# Side-chain swaps in a minibinder against Immunity protein 42

The starting design was a 72-residue minibinder that laid two helices against a loop-rich surface of Immunity protein 42 from Flavobacteriaceae. All structures were computed, and the effect of each swap was inferred from those predictions rather than measured.

Target, possibly one domain of the protein: MIVGNKKSFAVEFTQSESNPKMGYGKVWIQNEFYGTKEDLIYFQGYLISLLDELINTKEIDFEFEKLSDSELFECFENKPNRDDYLIRGATFTDDFIAYGFEKNGDVNLIWKIRNDKEILFSDLIDYETEIKFCHTEKLEIENIKSELQEKNSL

Starting binder: SVIEEHPEDFIDLFEMKLDLVYKAENRAEGIKELKWAERLFKRLIKERSFRENPKGQALTKLFYRYKEYYSQ

Modelled complex:
Amino acid sequence: MIVGNKKSFAVEFTQSESNPKMGYGKVWIQNEFYGTKEDLIYFQGYLISLLDELINTKEIDFEFEKLSDSELFECFENKPNRDDYLIRGATFTDDFIAYGFEKNGDVNLIWKIRNDKEILFSDLIDYETEIKFCHTEKLEIENIKSELQEKNSL
Amino acid sequence: SVIEEHPEDFIDLFEMKLDLVYKAENRAEGIKELKWAERLFKRLIKERSFRENPKGQALTKLFYRYKEYYSQ
């Protein structure tokens, strides 16, 4: 099942037959996906919690607003502000390194797949190693979270 | 923490992950499922609500039994 639009922001998920609170899921931002759909998760504690983390991203500090995408990623990788922008996620996102921030009402996510060990999930084996930078309106994430909880009982 | 807000659901998830280990069709699949269950276990064991829960304690024993089995 897909809620939202993959070209802007969407959640893709499949509920477990034995427990509808559990299942598989990932997010889509600008046609790029983040997370693996092969890890069994608790939707409220994993997927919804990730959406909350994205909604609550810190406004980017003025000193970083002039940087390019690659400069931002390198800057966030290095002290001192790494922990302020790190997107922690959960086990279904552990194969990624990600940073998030708010700018002009948009939520921005910068991430790449980790390649320092073997990837066990089949949906991630061919994942591009390049840094990805995507953004979407904060309101769109909020609306999709509400739809997931109200219409889909997540 | 979100685990402390929903401790029973996280324990139920851990039980379901260990059931995937039990149901694995071969050794390679079992090792993969156990590694995924371990990712969750490392977070759960930090929480008092898990360590003090009798079901959490029983599942911890089962997890280590699988760890021992696959270490041979």

Helix 1 supplied most of the interface, with F10, L13 and M16 covering a largely hydrophobic patch around target M22, L40, Y42 and Y46, flanked by salt bridges from D9 and K17. Helix 2 reached target T91, D95, L120 and F121. Each candidate was made from, and compared with, the working design, meaning the best one so far.

## H to V at position 6, D to E at position 9, R to Q at position 39

Binder H6 and D9 both hydrogen-bonded to target Y42, while D9 and R39 formed salt bridges with target K21 and D95, respectively. Introducing these swaps lowered the predicted affinity. E9 kept its salt bridge, but both hydrogen bonds and the D95 pairing disappeared. These polar losses probably mattered, although their individual costs were unresolved.

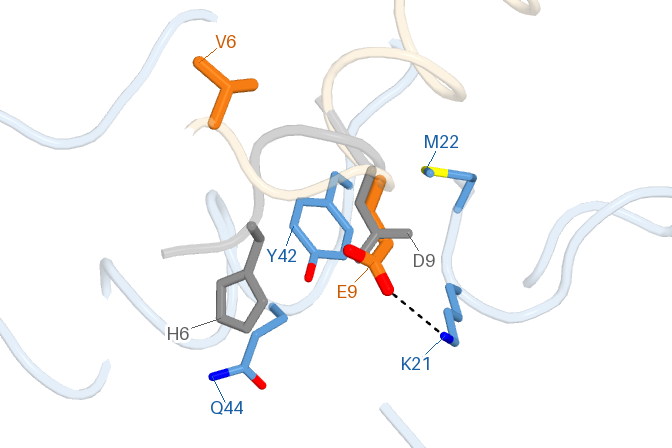
D to E at position 9 and H to V at position 6 (old side chains gray, new orange), with target K21, M22, Y42 and Q44 (blue). Each close-up shows one of several predicted models, with close polar atoms joined by dashes; a bond that most other predictions lack is treated as absent in the text.

## D to I at position 9, F to W at position 10, D to I at position 12

Binder D9 engaged target K21 and Y42, F10 lay against Y42, G45 and Y46, and D12 grazed M22. Following the swaps, the modelled complex was less stable. All three new residues packed against the target, but the K21 salt bridge and both hydrogen bonds to Y42 were lost. Extra hydrophobic surface apparently could not replace them.

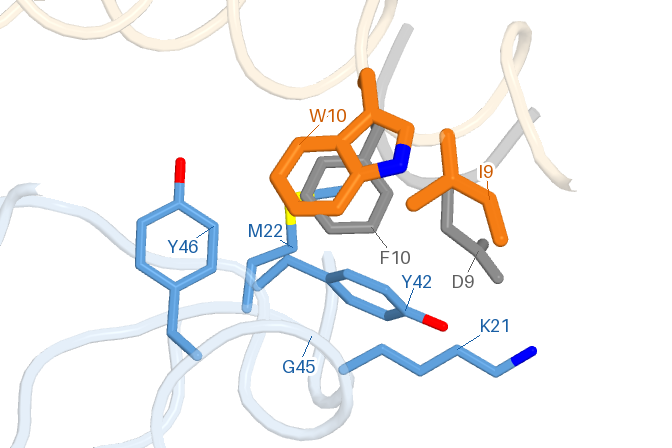
F to W at position 10 and D to I at position 9, near target K21, Y42 and Y46.

## L to K at position 13

Binder L13 nestled among target M22, L40, I41 and Y46. The lysine candidate was predicted to bind far worse. It could not be placed reliably, plausibly because burying a charge among nonpolar groups is costly.

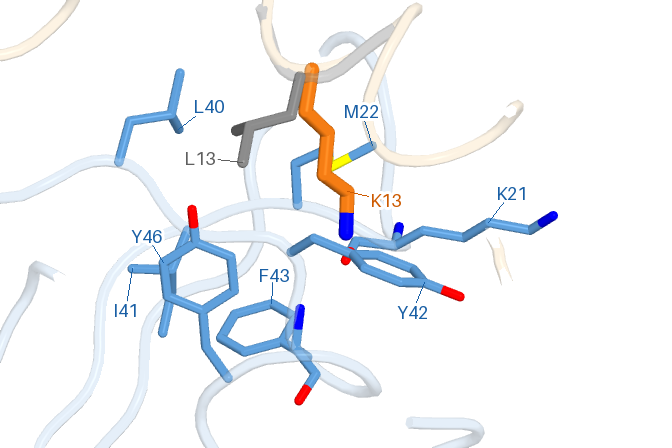
L to K at position 13, overlaid on the earlier pose, with target M22, L40, I41 and Y46.

## L to G at position 13

This swap removed the leucine side chain from the same hydrophobic patch. The computed outcome for target engagement was a large loss. No dependable binding geometry emerged. Glycine would both leave the patch unfilled and make the helix more flexible.

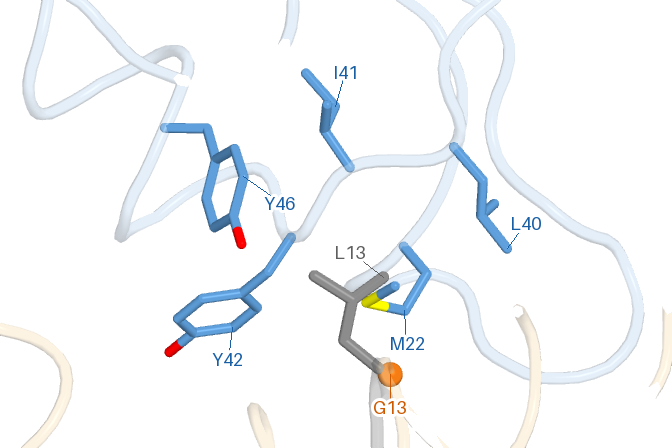
L to G at position 13, with target M22, L40, I41 and Y46.

## L to F at position 13, L to A at position 20, R to L at position 43

Binder L13 and L20 both contacted target L40, and R43 skimmed target G89 and A90. Introducing the swaps sharply lowered the expected affinity and left the binding mode uncertain. A rigid ring may have fitted poorly in the leucine's place, but the other swaps could also have contributed.

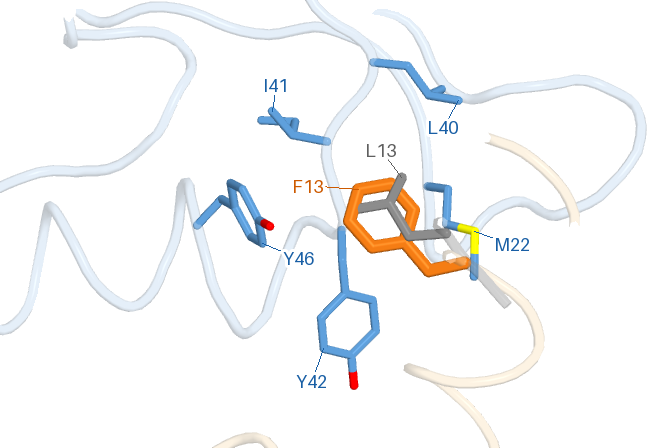
L to F at position 13, with target M22, L40, I41 and Y46.

## F to M at position 10, K to F at position 17, L to W at position 40

Binder F10 rested on target Y42, G45 and Y46, and K17 bonded to target D39 and the L40 backbone. The binder's own L40 lightly touched target Y46 and T91. Following the swaps, the predicted complex was much less stable, with no well-defined arrangement. Lost aromatic packing, lost charge pairing and crowding by tryptophan were all possible causes.

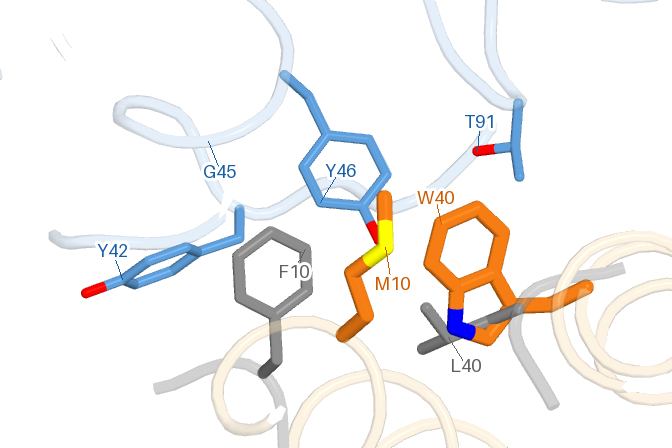
F to M at position 10 and L to W at position 40, with target Y42, G45, Y46 and T91.

## P to L at position 7, D to T at position 12, R to K at position 43

Binder P7 had no persistent contact, D12 grazed target M22, and R43 only brushed target G89 and A90. This candidate was predicted to bind far better and became the working design.

T12 packed against target M22, K43 met target T91 and formed a salt bridge with D94, and binder L40 settled onto target Y46. L7 made no lasting contact, though replacing proline may have steadied helix 1. The new packing and charge pair offered a likely explanation, but no single swap could be credited.

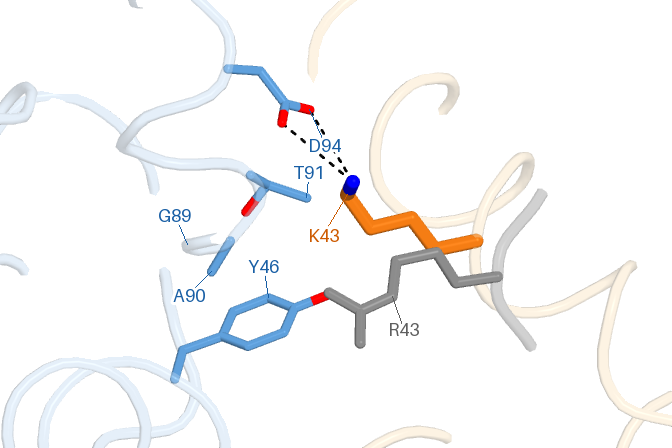
R to K at position 43, with target G89, A90, T91 and D94.

## H to F at position 6, K to S at position 17, K to I at position 35

Binder H6 hydrogen-bonded to target Y42, while K17 and K35 paired with target D39 and E118. The predicted outcome for engagement was a large loss. The binder's position became uncertain, perhaps because both helices gave up polar anchors at once.

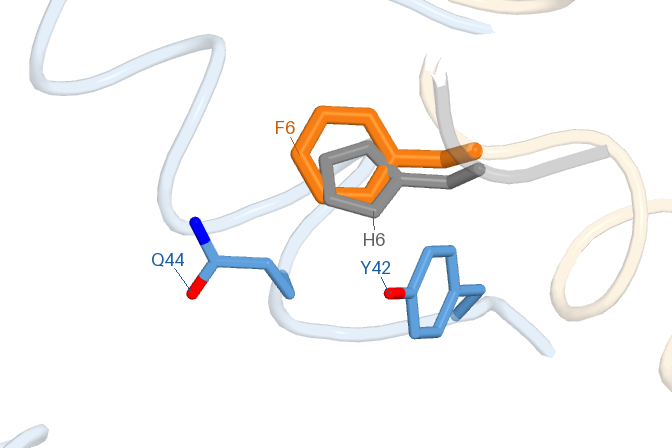
H to F at position 6, overlaid on the earlier pose, with target Y42 and Q44.

## L to I at position 40

Binder L40 leaned on target Y46. Introducing isoleucine lowered the predicted affinity. I40 scarcely reached target Y46 and T91, and binder K43 lost its salt bridge to D94. Branching closer to the backbone probably suited this spot less well, despite the identical size.

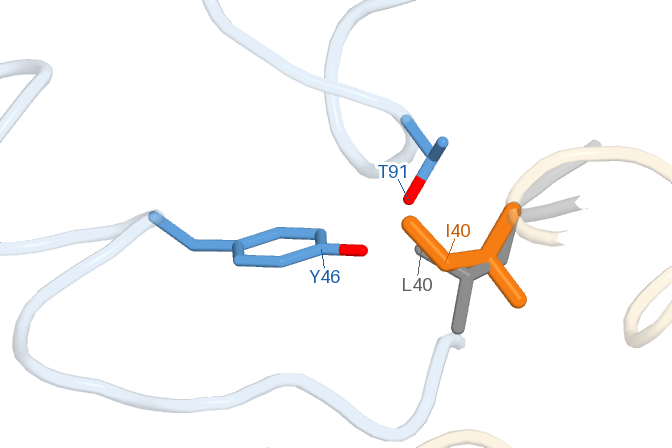
L to I at position 40, with target Y46 and T91.

## F to Y at position 10, L to Y at position 13, K to Q at position 43

Binder F10 and L13 covered the hydrophobic patch, and K43 engaged target T91 and D94. Following the swaps, the modelled complex was less stable. Y13 packed broadly and hydrogen-bonded to the target L40 backbone, so a ring could be accommodated there. However, Y10 retained only target Y42, and Q43 lacked the salt bridge, losses that may have outweighed the new contacts.

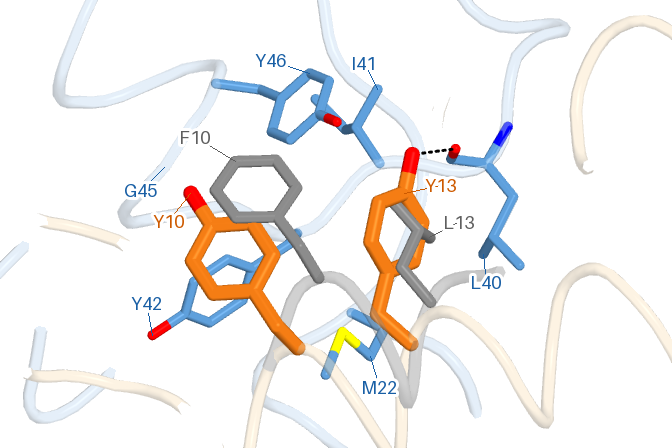
L to Y at position 13 and F to Y at position 10, with target M22, L40, Y42 and Y46.

## K to M at position 32, K to M at position 35, L to E at position 40

Binder K32 grazed target L120, K35 paired with target E118, and L40 contacted target Y46. The candidate was predicted to bind worse. E40 hydrogen-bonded to Y46 and M35 rested on L120, but the salt bridges to target E118 and D94 vanished. Making helix 2 more negative probably disfavored its approach to these acidic residues.

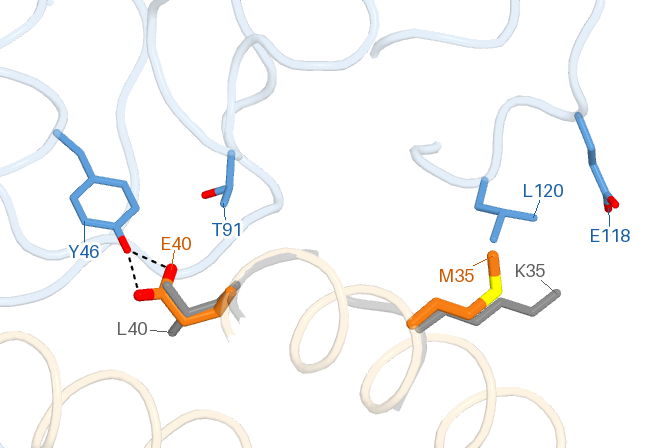
L to E at position 40 and K to M at position 35, with target Y46, T91, E118 and L120.

## L to M at position 20

In the working design, L20 made only glancing contact with target Y24 and L40. The computed outcome for engagement was an improvement, and the swap was carried forward. M20 touched the same residues just as lightly, and binder R39 lost a hydrogen bond to the target T91 backbone, so the contacts did not explain the gain.

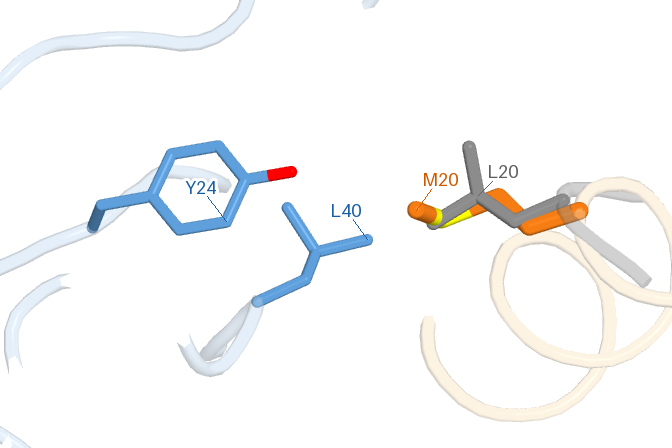
L to M at position 20, with target Y24 and L40.

## V to I at position 2

Binder V2 sat against target G45. Introducing isoleucine left the predicted affinity about the same, and valine was retained. I2 made the same contact, suggesting that its extra carbon found little to bury.

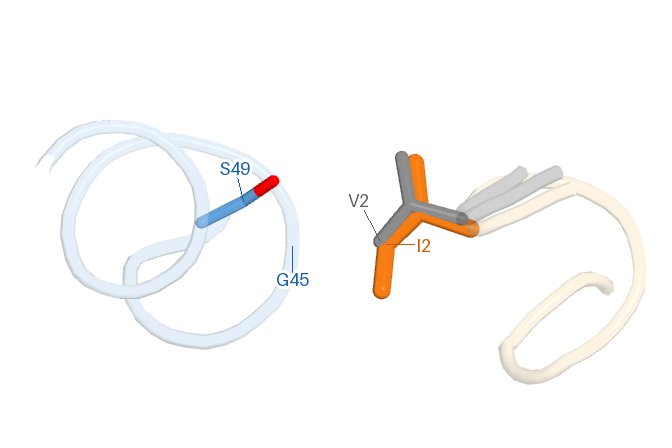
V to I at position 2, with target G45 and S49.

## L to K at position 13 in the updated working design

Binder L13 still contacted target M22, L40 and I41. Following the swap, the predicted complex was far less stable. Again no reliable placement emerged, suggesting that the accumulated changes could not compensate for a charge in this patch.

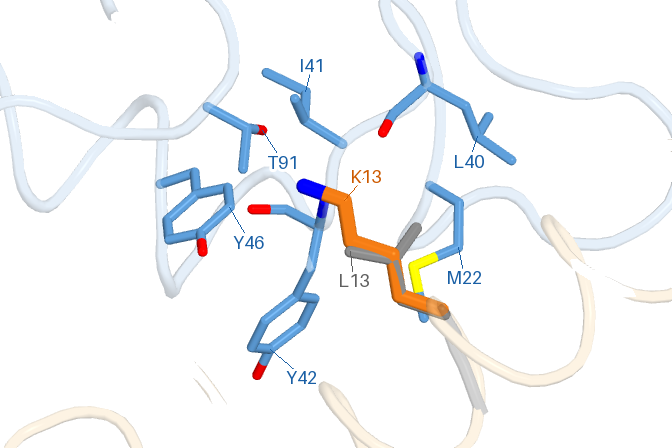
L to K at position 13, superimposed on the earlier pose, with target M22, L40 and I41.

## D to R at position 9

Binder D9 paired with target K21 and hydrogen-bonded to Y42. The arginine candidate was expected to bind worse. R9 touched both residues but made neither bond, and its positive charge lay near that of K21. Attraction had probably turned into repulsion.

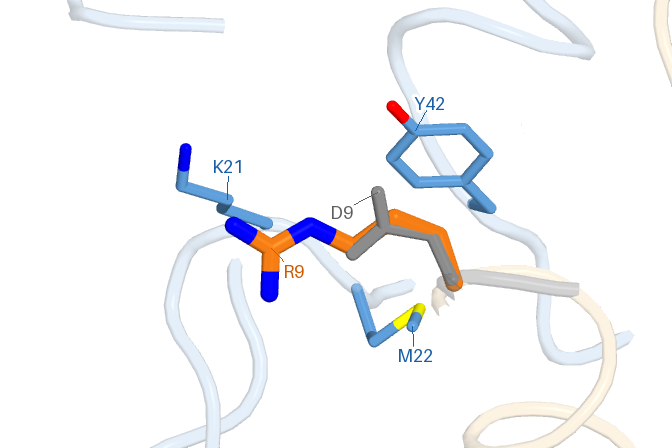
D to R at position 9, with target K21, M22 and Y42.

## W to R at position 36

Binder W36 lay against target L120 and F121. The predicted outcome for engagement was an improvement, and this candidate became the working design. R36 kept both contacts and added a hydrogen bond to the L120 backbone, while binder M20 and K35 gained packing against target L40 and E118, respectively. Arginine likely suited this loop by combining a nonpolar stem with a hydrogen-bonding tip.

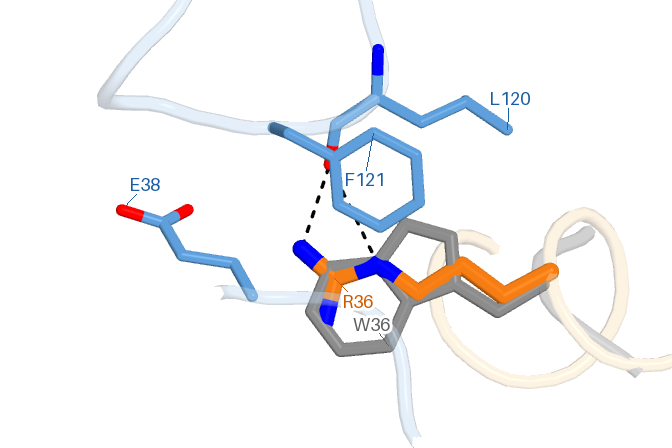
W to R at position 36, with target E38, L120 and F121.

## R to M at position 36, R to F at position 39, L to I at position 40

Binder R36 bonded to the target L120 backbone, R39 bonded to target D95 and the E118 backbone, and L40 contacted target Y46 and T91. Introducing the swaps greatly lowered the predicted affinity. M36 and F39 offered only packing, against target F121 and T91, and I40 hardly reached Y46. Losing the arginines' polar bonds probably compounded the cost seen earlier for isoleucine alone.

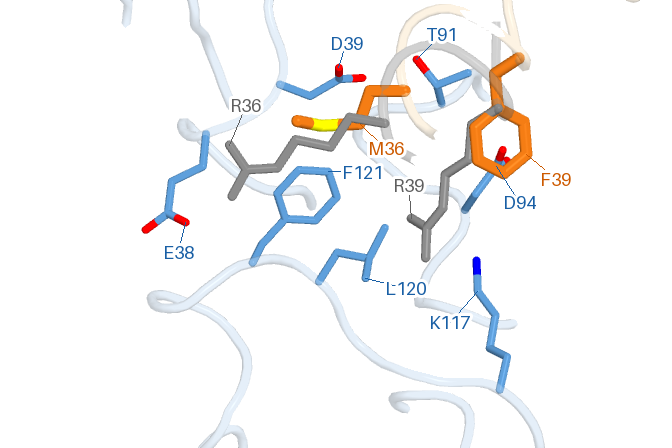
R to F at position 39 and R to M at position 36, with target T91, L120 and F121.

## The final design

The best design was the candidate that introduced R36. It also carried L7, T12, M20 and K43, and was predicted to bind far better than the start, with a confidently modelled interface.

Final binder: SVIEEHLEDFITLFEMKLDMVYKAENRAEGIKELKRAERLFKKLIKERSFRENPKGQALTKLFYRYKEYYSQ

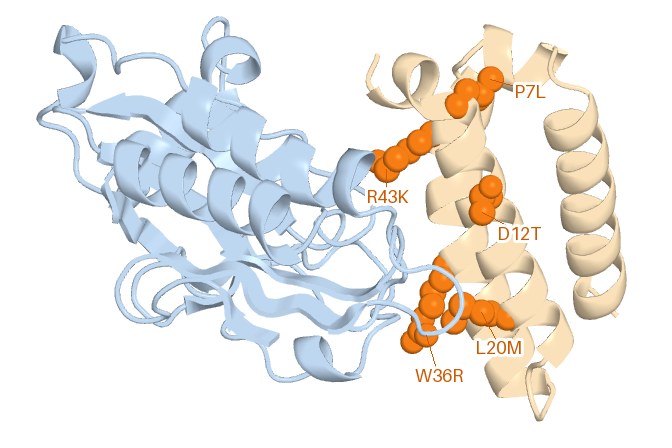
The final complex, with the target pale blue, the binder pale orange and side chains that differ from the start as orange spheres.

## What the target wanted from a binder

On helix 1, the predictions favored a nonpolar center of F10, L13 and M16, with methionine at position 20. Around it they favored polar partners: H6 for target Y42, D9 for target K21 and Y42, and K17 for target D39. Single swaps supported the choices at positions 9, 13 and 20, whereas the rest relied on contacts or combined swaps.

On helix 2, they favored basic residues at positions 35, 39 and 43, facing target E118, D95 and D94, with arginine at position 36 for the target L120 backbone and leucine at position 40 against target Y46. They disfavored lysine or glycine at position 13, arginine at position 9, isoleucine at position 40, and combinations that traded salt bridges and hydrogen bonds for hydrophobic bulk.